The target is a Rap1a/Tai family immunity protein from Thiomonas, or possibly one domain of it: MNILQRWRAIGGQKMGSKKLSFLFCITFFFFFFVNKSAQADSHELTTTNMYYTLKNINDLSYSFWQGYVEGVAETSPIYCPPAGNTVGQNVQIVVNWLGSHPKVWIMPPSIAASLALNDAYPCKNK

The starting design is a 64-residue minibinder: MSKFRKVIDELSKLAADDEDEEDEKKEARALIAKLKELKKEPNDDETNSLIDQLIEFLEAIVAS

Predicted structure:
Amino acid sequence: MNILQRWRAIGGQKMGSKKLSFLFCITFFFFFFVNKSAQADSHELTTTNMYYTLKNINDLSYSFWQGYVEGVAETSPIYCPPAGNTVGQNVQIVVNWLGSHPKVWIMPPSIAASLALNDAYPCKNK
Amino acid sequence: MSKFRKVIDELSKLAADDEDEEDEKKEARALIAKLKELKKEPNDDETNSLIDQLIEFLEAIVAS
């Protein structure tokens, strides 16, 4: 019997309820997280909501939209900020640009945020 | 990538300009064609995802 076969038997039979419960919790958390994100995108994700929420730091949705903007900033292929750029700077860029470009508010917030960030720090090769 | 930057600049102008509906649709169709050509190039997944989102948005303008 090789060591891998022994470990599979131990894992399957001797794995305590804590370890099995931990794996189930991770799988359930991932499933719940994915479903929740999809619902948020279909119901309240508008550029108008992003703009008005981010103008008011006391808004109950502020931290959601702050994280949304940062997620766009970290994944956008057209945004190249300098070293030391902060989440607060990204929020300020988006709010300021959207305030001066109200026709953009008909765009999905992912596109609108990406364009706003690009205006501040475009990529040299893009 | 100067072609991609030019498309982004044109999209920003389309969003900012006051145009009648037919001129807006004509420009949106032109941008869709340029984006489809750019998608034929070897792009990373993030760039292709952005191109797809832009095309979807522009197609909604054309259909409106």
């Amino acid at each position: 019997m090789n060591i891998l076969q022994r470990w599979r038997a131990i894992g399957g039979q001797k794995m305590g309820s804590k370890k099995l419960s931990f794996l189930f919790c991770i799988t359930f958390f991932f499933f719940f997280f994915v479903n929740k994100s999809a619902q948020a995108d279909s119901h309240e994700l508008t550029t108008t909501n992003m703009y008005y929420t981010l103008k008011n730091i006391n808004d109950l949705s502020y931290s959601f939209w702050q994280g949304y903007v940062e997620g766009v900033a970290e994944t956008s292929p057209i945004y190249c900020p300098p070293a030391g750029n902060t989440v607060g700077q990204n929020v300020q860029i988006v709010v300021n640009w959207l305030g001066s470009h109200p026709k953009v508010w008909i765009m999905p917030p992912s596109i609108a945020a990406s364009l706003a960030l690009n205006d501040a720090y475009p990529c040299k090769n893009k | 990538m100067s072609k991609f930057r030019k498309v982004i600049d044109e999209l920003s102008k389309l969003a900012a300009d006051d145009e009648d509906e037919e001129d807006e649709k004509k420009e949106a169709r032109a941008l869709i064609a340029k984006l489809k050509e750019l998608k034929k190039e070897p792009n990373d997944d993030e760039t292709n995802s952005l191109i797809d989102q832009l095309i979807e948005f522009l197609e909604a303008i054309v259909a409106s």

The target's site combines nonpolar residues (Pro77, Ile78, Met107, Ile111, Leu115) with polar ones (His101, Lys103, Asn118, Lys126), and the binder meets it mainly with helices 1 and 3. All structures here, and all verdicts on binding, come from computation rather than measurement. Each design is compared with the parent sequence, the best so far, and substitutions are always in the binder.

Problem: Gln53, in helix 3, hydrogen-bonds to the target's Ser110 and rests on Ile111. What does Gln53→Glu do?

Solution: The substitution is predicted to be tolerated, and the parent sequence stays. Glutamate keeps both contacts, probably because it has glutamine's shape and can still accept a hydrogen bond.

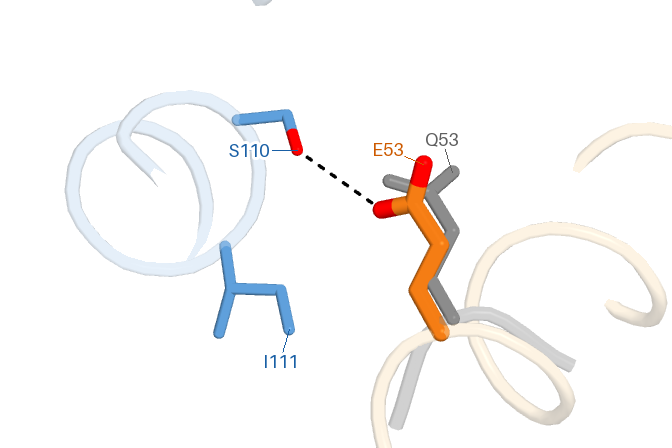
Gln53→Glu beside the target's Ser110 and Ile111, with the old side chain gray, the new one orange and target residues blue. In every panel, a dashed line is a polar contact in that particular model; only those that persist from model to model count as bonds in the text.

Problem: Arg5, in helix 1, hydrogen-bonds to the target's Asn118 and lies against Pro122. How does Arg5→Gln fare?

Solution: It is predicted to boost binding greatly and is carried forward. Gln5 keeps the Asn118 bond but leaves Pro122. The binder shifts, bringing its Ala16, Leu50 and Leu54 against the target's His101, Ile111 and Leu115, respectively, while some helix 1 packing is lost. A shorter, neutral side chain may permit a better overall seating.

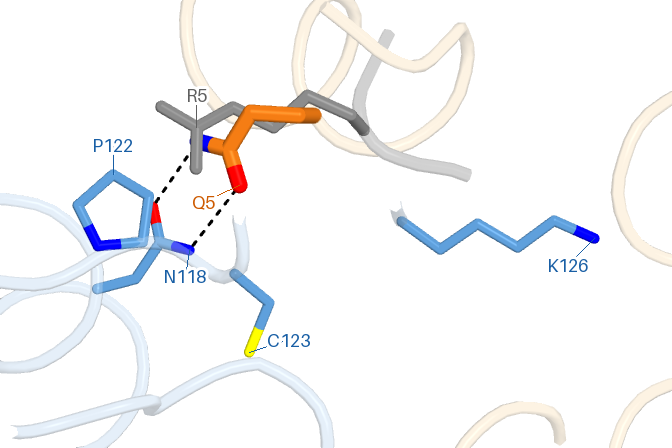
Arg5→Gln with the target's Asn118, Pro122, Cys123 and Lys126.

Problem: Leu50, in helix 3, sits against the target's Ile78 and Ile111. What follows from Leu50→Ile?

Solution: The design badly underperforms in silico and is dropped. No reliable binding arrangement emerges, so contacts cannot explain the result. Branching nearer the backbone may fit poorly in this particular parent sequence.

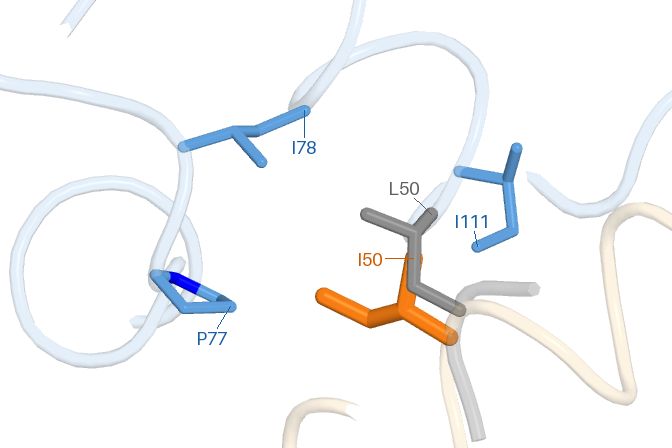
Leu50→Ile near the target's Pro77, Ile78 and Ile111.

Problem: Gln53 now leans only on the target's Ile111. What is the effect of Gln53→Tyr?

Solution: The substitution is predicted to be highly damaging and is discarded. The binder cannot be placed with confidence; a rigid ring may be too bulky where slimmer glutamine and glutamate fit.

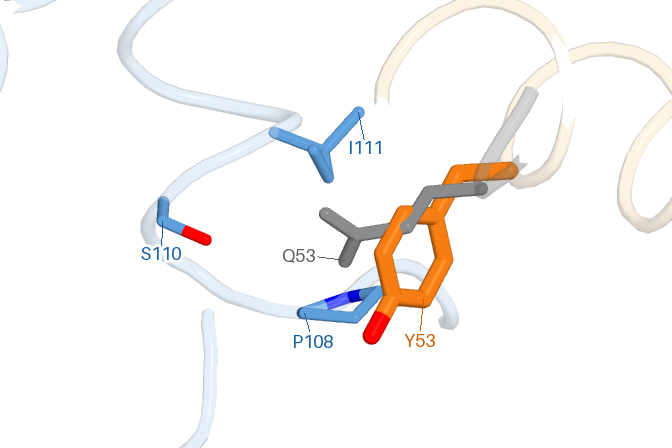
Gln53→Tyr with the target's Pro108, Ser110 and Ile111.

Problem: Ala15, in helix 1, only grazes the target's His101, Lys103 and Val104. What happens with Ala15→His?

Solution: This is predicted to destabilize the complex severely, so alanine stays. The model finds no dependable placement, perhaps because there is room for a methyl group but not a ring.

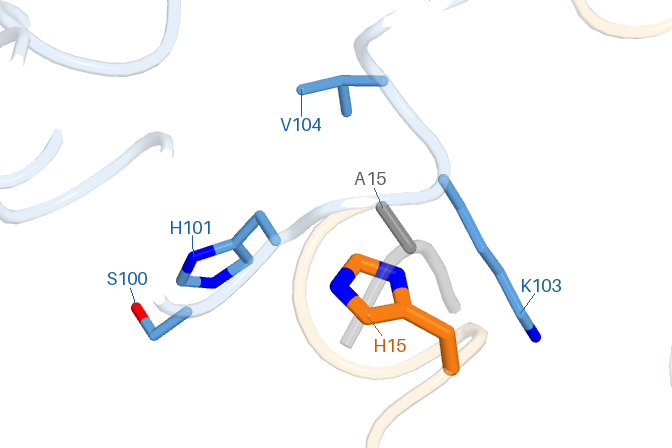
Ala15→His laid onto the earlier design's pose, beside the target's Ser100, His101, Lys103 and Val104.

Problem: Asp17, in a loop, makes a backbone hydrogen bond with the target's Lys103. How does Asp17→Ser compare?

Solution: Predicted binding is about the same, and the parent sequence is retained. Ser17 makes the same bond, which suggests that the acidic side chain adds little.

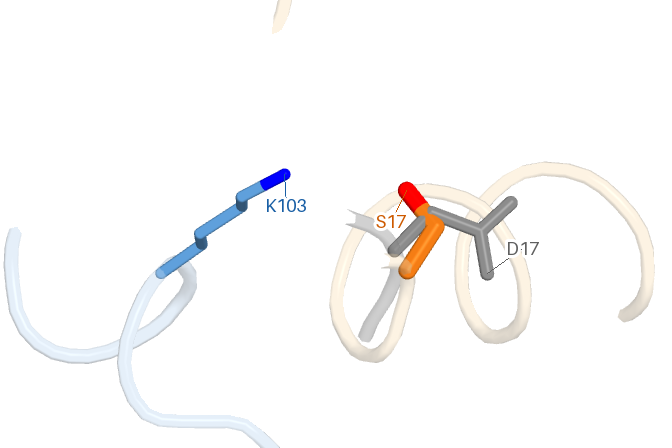
Asp17→Ser next to the target's Lys103.

Problem: Leu54, in helix 3, nestles against the target's Leu115. What comes of Leu54→Ala?

Solution: The substitution is predicted to diminish binding sharply and is rejected. No convincing complex is modelled. Alanine probably leaves a gap where leucine shielded nonpolar surface from water.

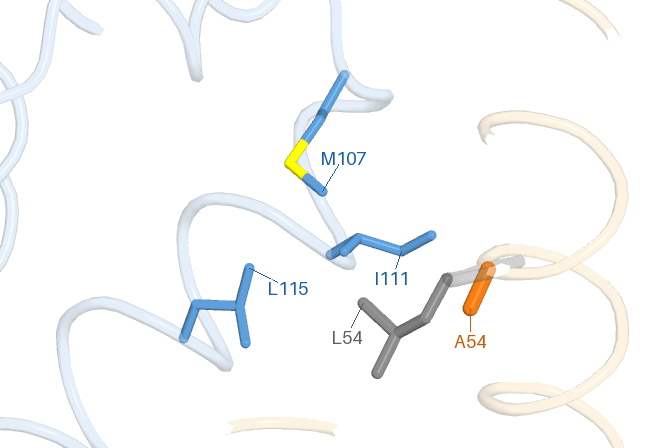
Leu54→Ala facing the target's Met107, Ile111 and Leu115.

Problem: Ile8, in helix 1, touches the target's Ile78. What does Ile8→Leu do?

Solution: It is predicted to be advantageous and joins the parent sequence. Leu8 still touches Ile78, while the binder's Gln5 and Ala15 gain packing on Pro122 and His101, and its Glu24 reaches Lys103. Leucine branches farther from the backbone and suits helices well, which may help helix 1 settle.

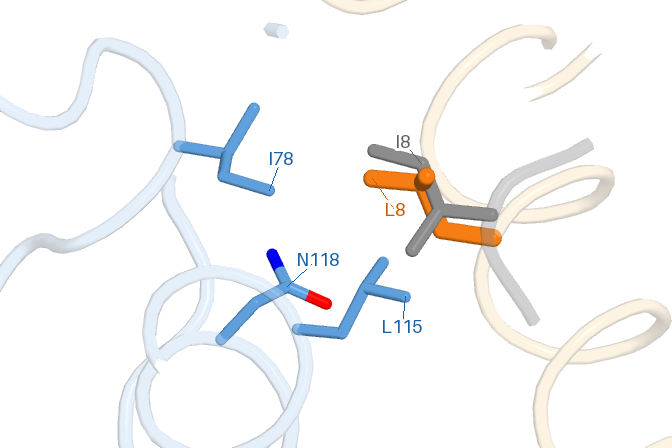
Ile8→Leu with the target's Ile78, Leu115 and Asn118.

Problem: Ser12, in helix 1, shares a backbone hydrogen bond with the target's His101. How does Ser12→Arg perform?

Solution: It underperforms by a wide margin in silico and is set aside. Arg12 lies against the target's Trp97 and Leu115, hydrogen-bonds to Asn118 and forms a salt bridge with Asp119. However, the binder's Ala15 and Ala16 leave His101, and Gln5 leaves Pro122. The long side chain seems to win its contacts by unseating the helix.

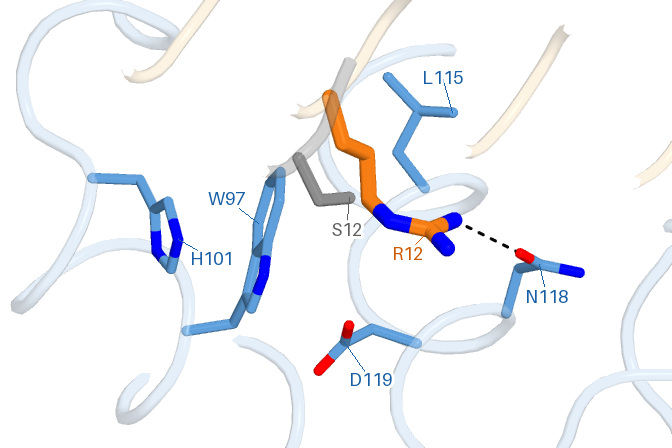
Ser12→Arg among the target's Trp97, His101, Leu115, Asn118 and Asp119.

Problem: Leu8 rests on the target's Ile78. What is the result of Leu8→Val?

Solution: A steep drop in binding is predicted, so leucine remains. Val8 still meets Ile78 and a few contacts appear elsewhere, but helix 1 again loses its packing on the target's His101 and Pro122. Shorter, and branched near the backbone like isoleucine, valine may hold the helix in a poorer position.

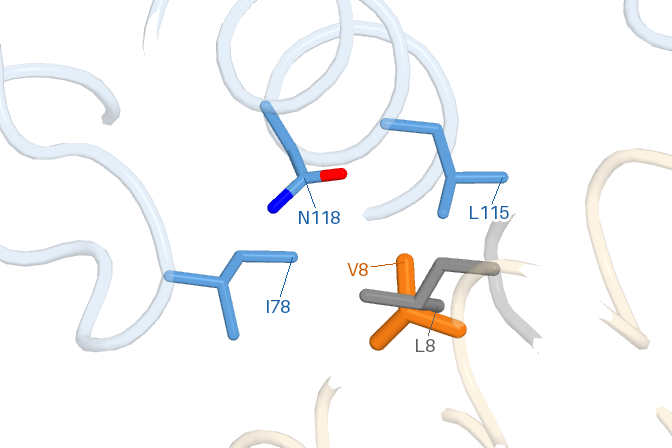
Leu8→Val with the target's Ile78, Leu115 and Asn118.

Problem: Leu50 still contacts the target's Ile78 and Ile111. What does Leu50→Ile do in a parent sequence carrying Leu8?

Solution: This time it is predicted to stabilize the complex, and it is kept. Ile50 trades Ile111 for Pro77 while holding Ile78. The binder's Leu54 gains the target's Met107, although Glu24 loses its packing on Lys103. Only position 8 distinguishes this design from the earlier Ile50 design. Since positions 8 and 50 both touch Ile78, the best shape at one plausibly depends on the other.

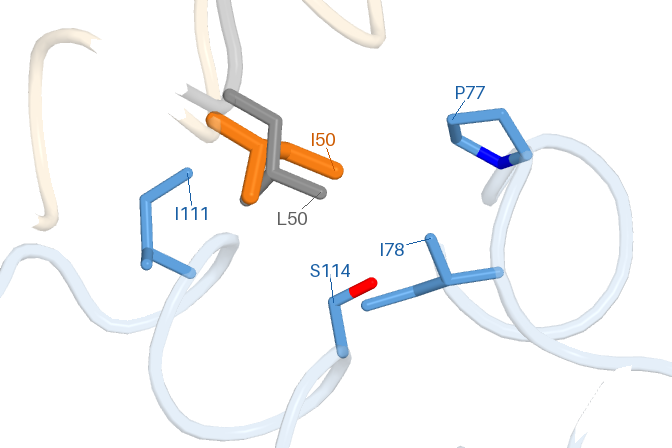
Leu50→Ile with the target's Pro77, Ile78, Ile111 and Ser114.

Problem: Glu46, in helix 3, lies against the target's Pro77. How does Glu46→Gly fare?

Solution: The outcome is roughly neutral in silico, and glutamate stays. Gly46 hardly reaches Pro77, so this contact appears dispensable.

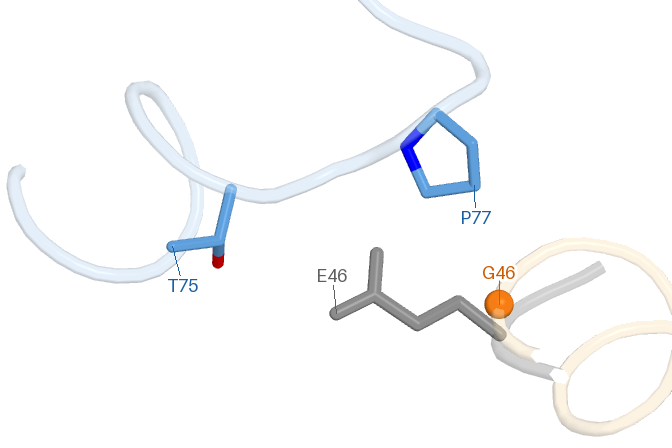
Glu46→Gly near the target's Thr75 and Pro77.

Problem: Ala16, in helix 1, presses on the target's His101. What follows from Ala16→Gly?

Solution: It is predicted to be tolerated but is not adopted. Gly16 merely brushes Ser100 and His101, and the binder's Ala15 also loses its His101 packing. Losing these contacts alone therefore probably does not explain the Arg12 and Val8 results.

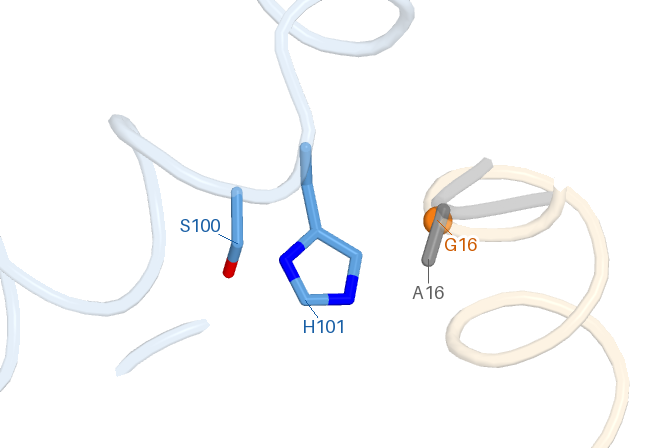
Ala16→Gly beside the target's Ser100 and His101.

Problem: Leu54 now touches the target's Met107 and Leu115. What happens with Leu54→Ile?

Solution: The design about matches the parent sequence in silico and does not replace it. Ile54 only skims both residues, but the binder's Leu11 gains Leu115 and its Gln53 gains Pro108. Unlike alanine, isoleucine may preserve enough nonpolar bulk for small adjustments to compensate.

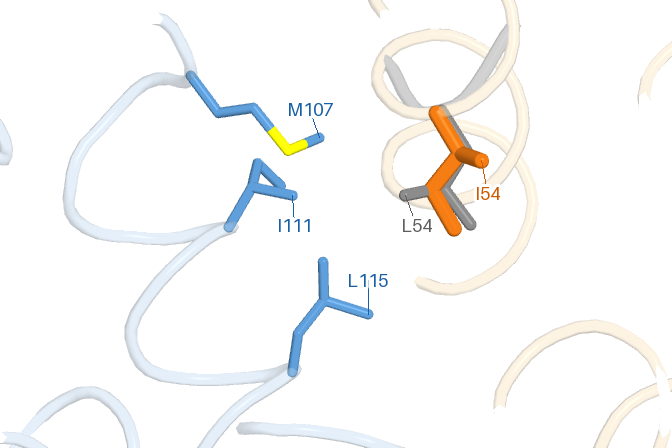
Leu54→Ile facing the target's Met107, Ile111 and Leu115.

Problem: Lys26, in helix 2, has no lasting contact with the target. What is the effect of Lys26→Arg?

Solution: Little change in binding is predicted, and lysine is retained. Arg26 keeps the positive charge and likewise stays clear of the target.

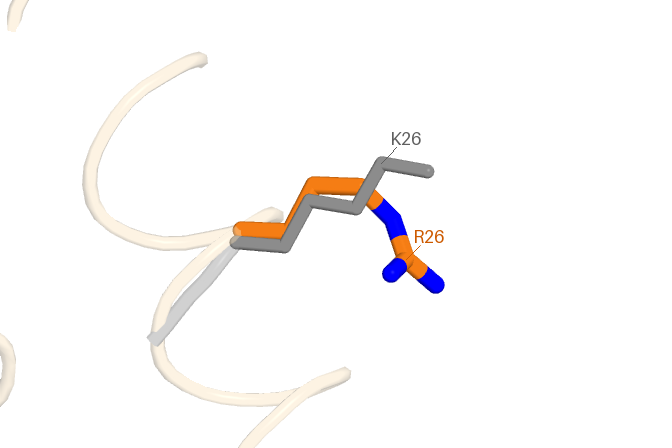
Lys26→Arg, with no target residue close enough to draw.

Problem: Leu14, in helix 1, makes a backbone hydrogen bond with the target's Lys103. What does Leu14→Asp do?

Solution: It is predicted to be very damaging and is not kept. No trustworthy complex emerges, and a backbone bond does not explain why the side chain matters. Aspartate may weaken the helix or remove nonpolar packing within the binder.

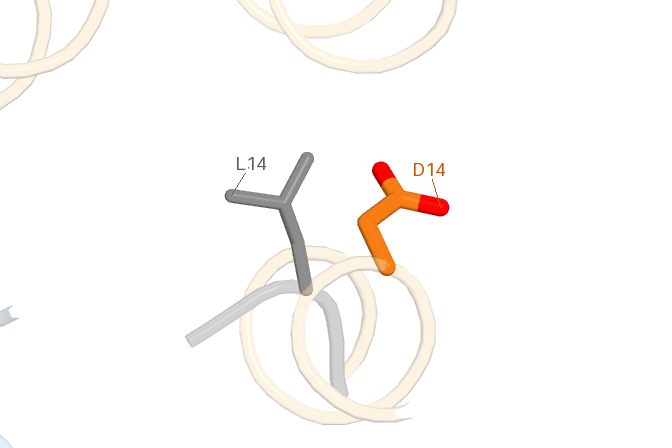
Leu14→Asp laid onto the earlier design's pose, with no target residue close enough to draw.

The best design carries Arg5→Gln + Ile8→Leu + Leu50→Ile and far outperforms the start in silico, with a confidently modelled interface: MSKFQKVLDELSKLAADDEDEEDEKKEARALIAKLKELKKEPNDDETNSIIDQLIEFLEAIVAS

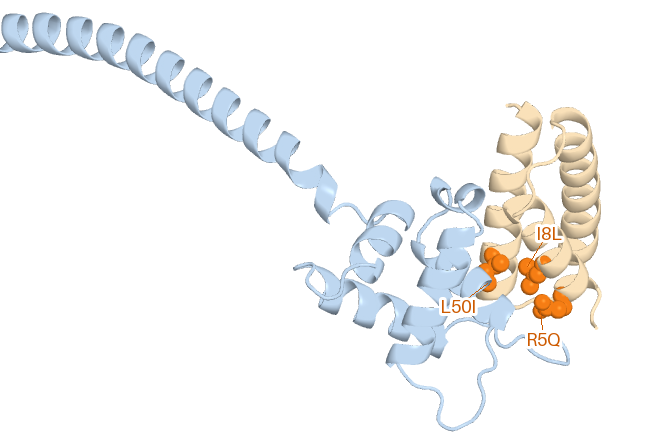
The whole final complex, with the target pale blue, the binder pale orange and side chains that differ from the start as orange spheres.

For this target, the predictions favor a closely fitted nonpolar center. The binder's Phe4, Leu8 and Ile50 gather around the target's Ile78, with Ile50 favored only alongside Leu8. Position 54 needs leucine or isoleucine facing Met107 and Leu115, while Phe57, never varied, covers Lys103, Val104, Ile106 and Met107.

Around that center, the predictions favor glutamine at binder position 5 for the target's Asn118, small residues at 12 and 15 near His101, leucine at 14, and a slim polar side chain at 53. The binder's Glu24 and Asp44 form modelled salt bridges with Lys103 and Lys126, though their value is untested. Positions 16, 17, 26 and 46 accept the substitutions tried. The changes to avoid are added bulk at 12, 15 or 53, smaller side chains at 8 or 54, and aspartate at 14.